# Changing a minibinder against a UbiE/COQ5 family methyltransferase

Our target is a UbiE/COQ5 family methyltransferase from Clostridiaceae.

Here is its sequence: MNQREFFNRLAPIWDQITKHDEGKINKILNLIDIKENLNILDVGCGTGILESFLLKYNPKSITAVDISEKMIEVAKSKYQNPKIIFLAQDIMEHKGIYDLIIIYSAYPHFYDKEALIKHLSNMLTNGGKLVVAHSDSREKINSVHSRHEEVKEDRLPPAIETANLFSKYLYVDLLVDNEEIYIVSGRK

And here is our starting minibinder: EVEEEEEELLSSVKDPKERKAMKKLIKQFRKHGRLLVIFDSKGKYAADFRNDGGKLSATIISSHQ

Structure prediction before any mutation:
């Protein structure tokens, strides 16, 4: 069973079985210093956990992409805001221009991380920012994944390793890999 | 003086492979403007490296007494 099929199966109960610490989400968004009037891409958006937090920054637009049609279906049911567009699409087929691209709580599930970073960096405006973030420690995330056959190989690498990949296409300006949160941010 | 703050950050990284990667990132701030690293879960210890038009600076932030 592939990633798309696995998450399609979980989508109806996803919000019941996943919990996100809103305080940690807000801490992450403060640390990456989000400006107003940005065109934002949410990569691997799932059922739309991040969109309500992003709206507080008065974005120009939010495009939220996930390969799981069922995740997108749930996300659309939760949001009636013209600034947000949800797309069921393979991110590697997506095209656009964005001031901020965020991969929140999804990065371990991408197989070819270098190809992903290269693709996303090409969609950034000058001075635009790419962010990988999680509101839990790397160790906790990898522990949760190890308990499920479908995702046990989907590991969150040390943030310094992710930063090393970023540095091929961007310059890294933020690195956090501690007991609470995980962030790597880079600018074009 | 920036070299002192760089050495302090590097000394806090125990794993040799991670230390080598961190040294490479620190080298980049000299060319690319800024690097902020946060070490503990409460954010009490951070290193903020800046290059403002060629003027290099570094601040180690600690609220622990």
């Amino acid at each position: 069973m592939n990633q798309r099929e696995f998450f399609n199966r979980l989508a109806p109960i996803w919000d019941q079985i996943t919990k996100h610490d809103e305080g940690k989400i807000n801490k992450i968004l403060n640390l990456i210093d989000i400006k107003e009037n940005l065109n934002i891409l949410d990569v691997g958006c799932g059922t739309g956990i991040l969109e309500s937090f992003l709206l507080k920054y008065n974005p120009k637009s939010i495009t939220a992409v996930d390969i799981s049609e069922k995740m997108i279906e749930v996300a659309k049911s939760k949001y009636q805001n013209p600034k947000i567009i949800f797309l069921a699409q393979d991110i590697m087929e997506h095209k656009g221009i964005y001031d901020l691209i965020i991969i929140y709580s999804a990065y371990p599930h991408f197989y070819d991380k270098e190809a992903l970073i290269k693709h996303l960096s090409n969609m950034l405006t000058n001075g635009g920012k790419l962010v990988v973030a999680h509101s839990d420690s790397r160790e906790k995330i990898n522990s949760v994944h190890s308990r499920h056959e479908e995702v046990k190989e989907d590991r969150l690498p040390p943030a310094i390793e992710t930063a090393n990949l970023f540095s091929k296409y961007l310059y890294v300006d933020l690195l956090v890999d501690n007991e609470e949160i995980y962030i790597v941010s880079g600018r074009k | 003086e920036v070299e002192e703050e760089e050495e302090e950050l590097l000394s806090s990284v125990k794993d040799p492979k991670e230390r080598k990667a961190m040294k490479k990132l620190i080298k980049q701030f000299r060319k690319h403007g800024r690097l902020l690293v946060i070490f503990d879960s409460k954010g009490k210890y951070a290193a903020d490296f800046r290059n403002d038009g060629g003027k290099l600076s570094a601040t180690i932030i600690s609220s622990h007494q």

Every structure and outcome I describe is a computed prediction about the binding interface, and none is measured.

## K24R

Here's my read on K24R, in the binder's second helix: probably no real difference in predicted affinity. The lysine only grazes target N164, and arginine, also long and positive, does the same. We keep the starting design.

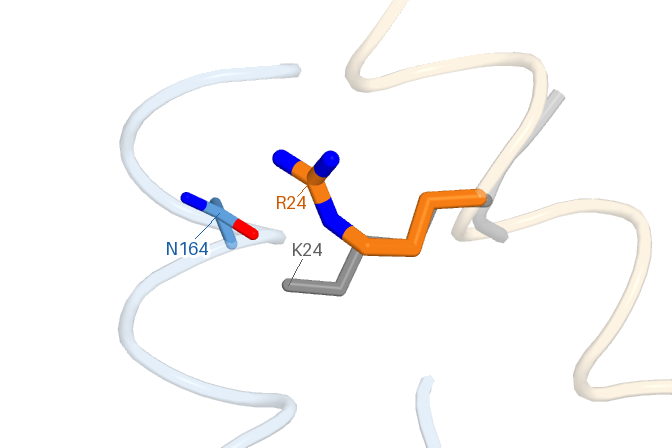
Here is K24R beside target N164, with the old side chain gray, the new one orange and the target blue. Throughout, dashed lines are the polar contacts of just the one model drawn; only those that persist from model to model count as bonds in the text.

## H32N

H32N appears inconsequential for predicted binding. Further along that helix, the histidine rests against target Y171, and the smaller asparagine does too, so this contact doesn't seem to need a ring on the binder's side. We leave the change aside.

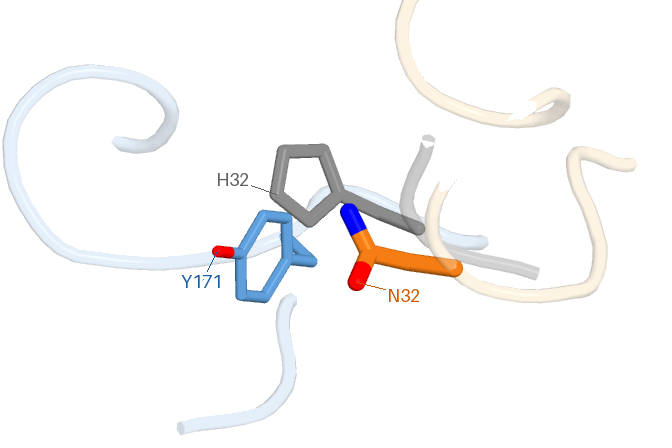
This is H32N beside target Y171.

## R34P, F39D and S41E

From what the model says, combining R34P, F39D and S41E likely diminishes binding greatly. Beforehand, R34 in the binder's first strand brushes target V172 and D173. In the following loop, F39 grazes target N178, while S41 touches target E179 and E180 and makes a backbone hydrogen bond to E179.

Afterwards, the binder can't be placed reliably. Proline may disrupt the strand, or the new acids may be repelled by the target's acidic loop, but I can't separate those effects. We drop all three.

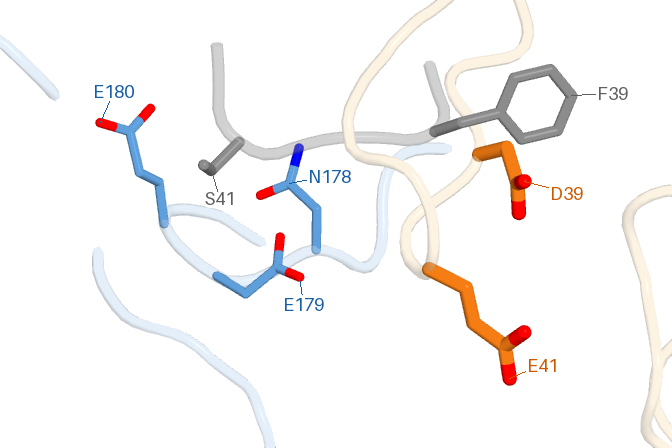
S41E and F39D are laid onto the earlier design's pose, near target N178, E179 and E180.

## H32F, R34Q and L36R

My read on H32F, R34Q and L36R together: probably a loss in predicted affinity. Binder H32 starts on target Y171, and R34 makes only glancing contact. Binder L36 lies against target L174 and hydrogen-bonds, backbone to backbone, with target D173 and L175, as neighboring strands do in a sheet. The variant has no dependable bound arrangement, so I can't single out a culprit, and we discard it.

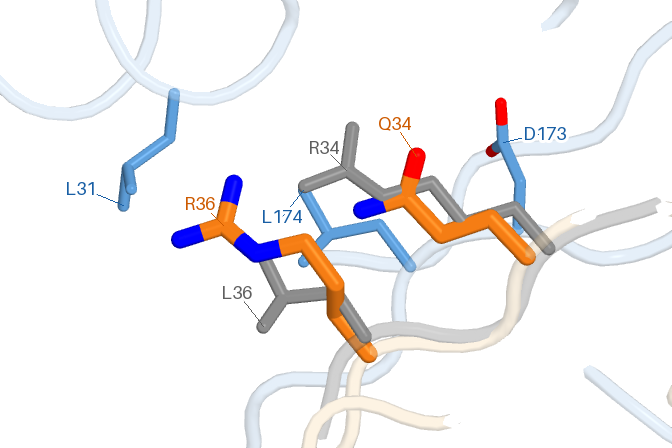
Here are L36R and R34Q with target L31, D173 and L174.

## L35A, S41D and D48E

The combination of L35A, S41D and D48E appears detrimental to modelled binding. Alanine removes most of a strand side chain that sits against target V172 and D173. S41D puts an acid where serine meets target E179 and E180, while D48, in the binder's second strand, has no consistent contact. Lost packing and charge repulsion are both plausible, though the variant's placement is too uncertain to tell. We stay with the starting design.

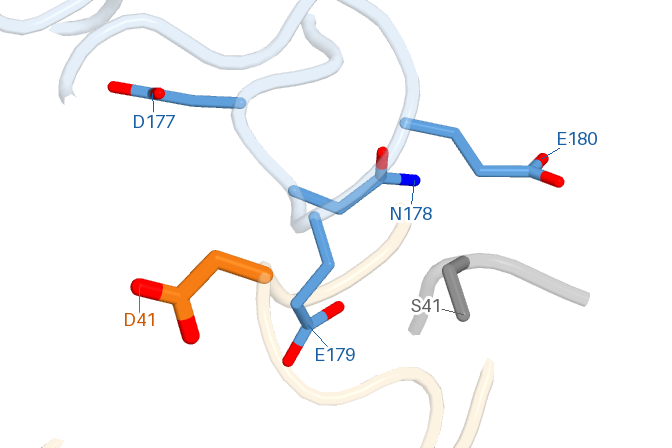
S41D is laid onto the earlier design's pose, beside target D177, N178, E179 and E180.

## E18A

Going by the model, E18A likely has little effect on binding. This glutamate in the binder's second helix leans on target I160, which alanine scarcely reaches. That bit of packing seems dispensable, but with nothing gained, we keep E18.

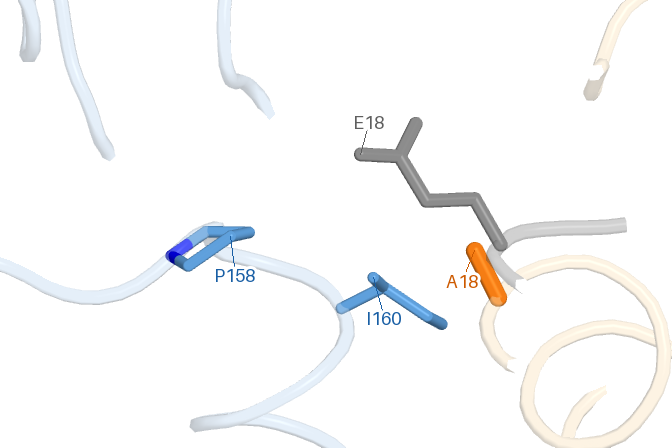
This is E18A with target P158 and I160.

## E18L

Here's my read on E18L: probably no real difference in computed affinity. Leucine reaches target P158 and E161 as well as I160. Elsewhere, binder I38 gains a backbone hydrogen bond with target D177, and binder F39 settles against target I160 and L175. But binder A21 and L25 lose I160, so the gains and losses may cancel. Again, E18 stays.

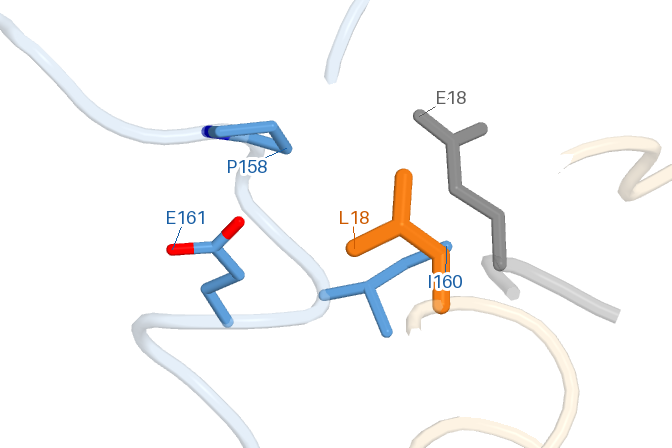
Here is E18L with target P158, I160 and E161.

## Q28T

Q28T appears beneficial to predicted binding. The glutamine, in the binder's second helix, just brushes target S167, and threonine has no lasting contact at all. Binder E18 picks up target P158, so the helix may sit a little differently, but the contacts don't really explain the gain. This variant becomes the best design so far.

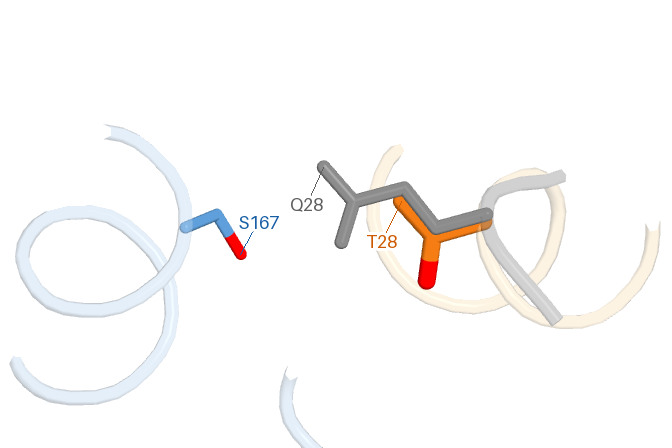
This is Q28T beside target S167.

## E18V, L36V and I38W

From what the model says, adding E18V, L36V and I38W likely diminishes binding. Binder V18 keeps target I160 but loses P158, and V36 preserves the leucine's contacts. The bulky W38 keeps target L175 and V176, adds a backbone hydrogen bond with D177, and loses L31. Binder F39 and S41 gain contacts too.

So added contacts needn't mean a better design. Tryptophan may fit poorly, though this variant doesn't isolate it. We keep none of these changes.

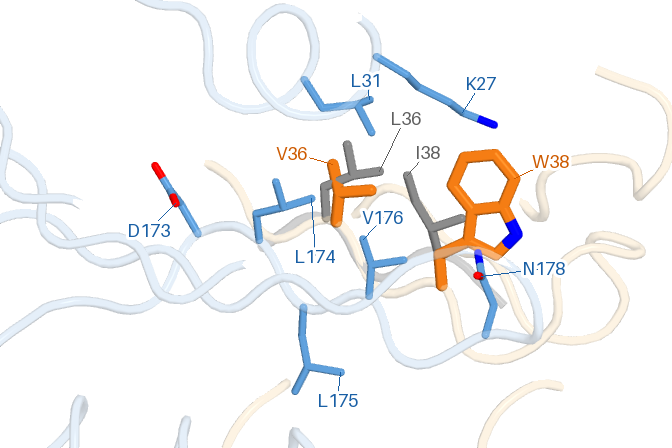
I38W and L36V appear with target K27, L31, D173, L174, L175, V176 and N178.

## E18I, H32M and L35M

My read on E18I, H32M and L35M: probably a large loss in predicted affinity. In the best design so far, E18 meets target P158 and I160, H32 meets target Y171, and L35 meets target V172 and D173. The variant finds no convincing position on the target. Since positions 18 and 32 tolerate other changes, I suspect the swap of branched leucine for flexible methionine, but that's a guess. We discard the set.

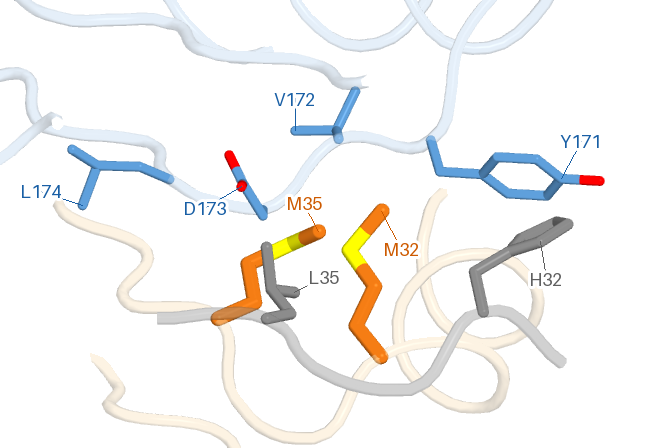
Here are L35M and H32M with target Y171, V172, D173 and L174.

## I38T

I38T appears severely detrimental to modelled binding. This isoleucine in the binder's first strand nestles against target L31 and V176, while its backbone pairs with target L175. With threonine, we get no trustworthy complex. Both side chains branch near the backbone, but threonine is smaller and carries a hydroxyl, so I infer that this patch needs nonpolar bulk. We keep I38.

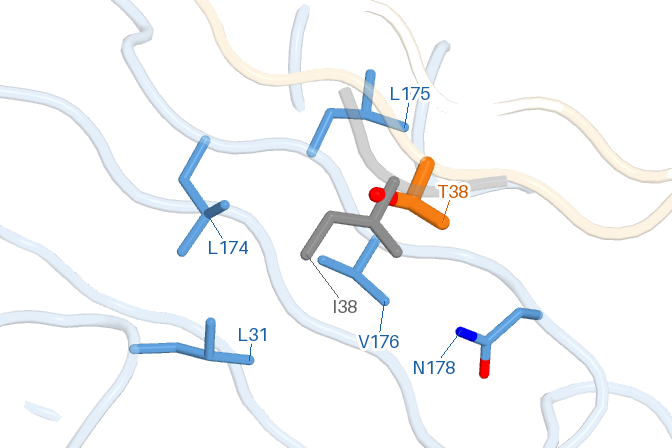
This is I38T among target L31, L174, L175, V176 and N178.

## F39L

According to the model, F39L likely enhances binding greatly. In the binder's loop, phenylalanine has no stable target contact, whereas leucine lightly touches target L175, D177 and N178. Meanwhile, binder I38 loses target L31, and binder E18 comes near the like charge of target E161.

Perhaps the smaller side chain lets the loop settle, but these contacts don't account for so large a gain. F39L joins Q28T in the best design so far.

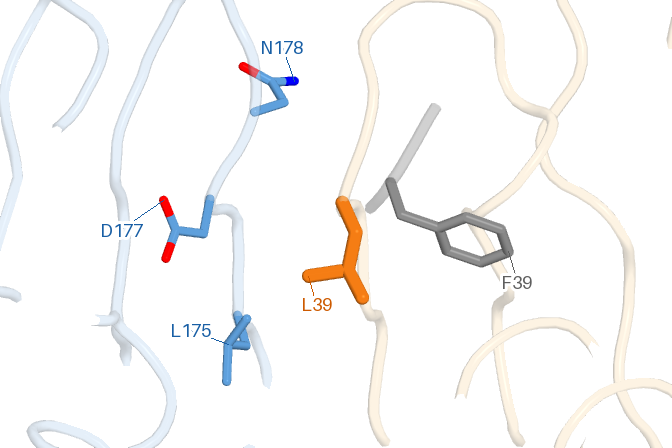
Here is F39L with target L175, D177 and N178.

## M22L, D52A and T59S

Here's my read on M22L, D52A and T59S: probably no real difference in predicted affinity. Binder M22, in the second helix, touches target I160 and L175, and leucine keeps only I160. Binder D40 gains a backbone hydrogen bond to target N178, which may compensate. Positions 52 and 59, in the binder's second and third strands, have no persistent target contact before or after. Nothing carries forward.

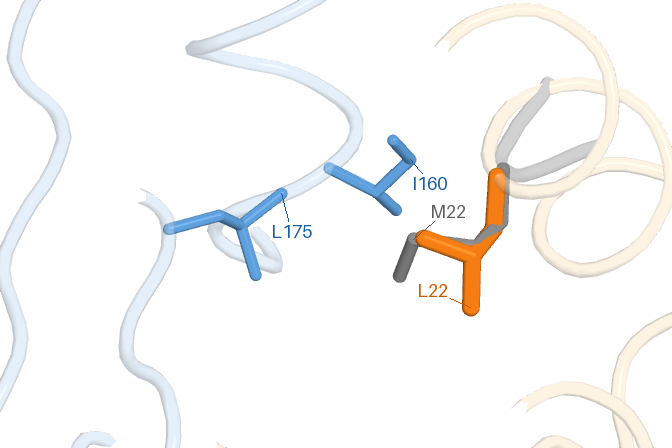
This is M22L beside target I160 and L175.

## E1S, H32N and L36K

Together, E1S, H32N and L36K appear beneficial to predicted binding. Neither residue at the binder's first position engages the target steadily, and N32 still rests on target Y171. Binder K36 keeps the backbone pairing with target D173 and L175 and the packing against L174, plausibly through lysine's long hydrocarbon stem.

Binder D40 gains its hydrogen bond to target N178, but that also happens in the previous variant without benefit. H32N alone makes little difference in the starting design, and I can't credit any single change here. All three enter the best design so far.

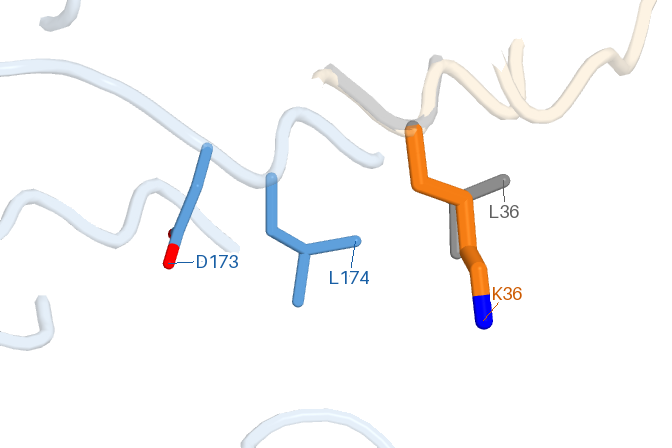
Here is L36K with target D173 and L174.

## D40L

From what the model says, D40L likely diminishes binding sharply. This binder loop residue trades its backbone hydrogen bond to target N178 for backbone pairing with target D177. I infer that the loop shifts, and that a greasy leucine suits this polar neighborhood less well than aspartate. We keep D40.

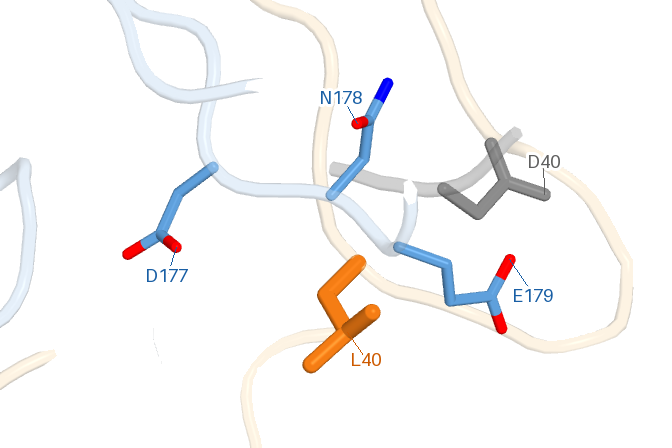
This is D40L beside target D177, N178 and E179.

## The design with E1S, Q28T, H32N, L36K and F39L

Our overall best carries these five changes. It has a confidently modelled interface and is predicted to bind far better than the start.

Here is its sequence: SVEEEEEELLSSVKDPKERKAMKKLIKTFRKNGRLKVILDSKGKYAADFRNDGGKLSATIISSHQ

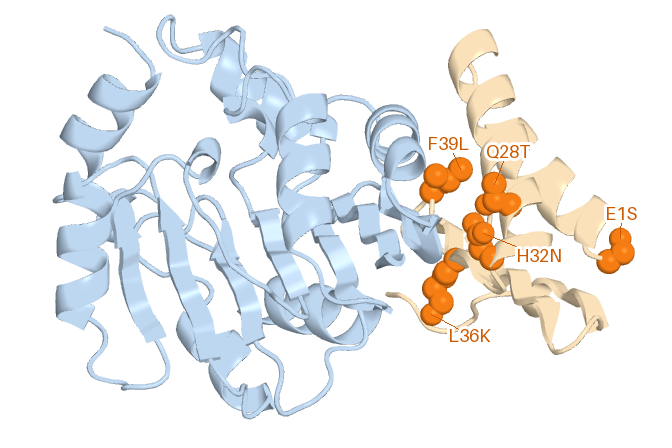
The whole final complex shows the target in pale blue, the binder in pale orange and the changed side chains as orange spheres.

So what does this target want? The predictions favor a binder strand whose backbone, at positions 36 and 38, pairs with target D173, L175 and D177. Along that strand, they favor nonpolar isoleucine at 38 against target V176, and accept leucine or lysine at 36 against target L174. Leucine at 35 looks worth keeping, although it is only ever changed in company.

Alongside, the binder's helix covers target I160 with nonpolar A21, M22 and L25. Position 18 accepts glutamate, alanine or leucine, and position 32 accepts histidine or asparagine against target Y171. The predictions also prefer threonine at 28 and leucine at 39, despite little direct contact, and aspartate at 40 beside target N178.

They argue against a small polar residue at 38 and leucine at 40. More tentatively, because these come in combinations, I'd avoid proline in the pairing strand, tryptophan at 38, and new acids at 39 or 41, next to the target's acidic loop.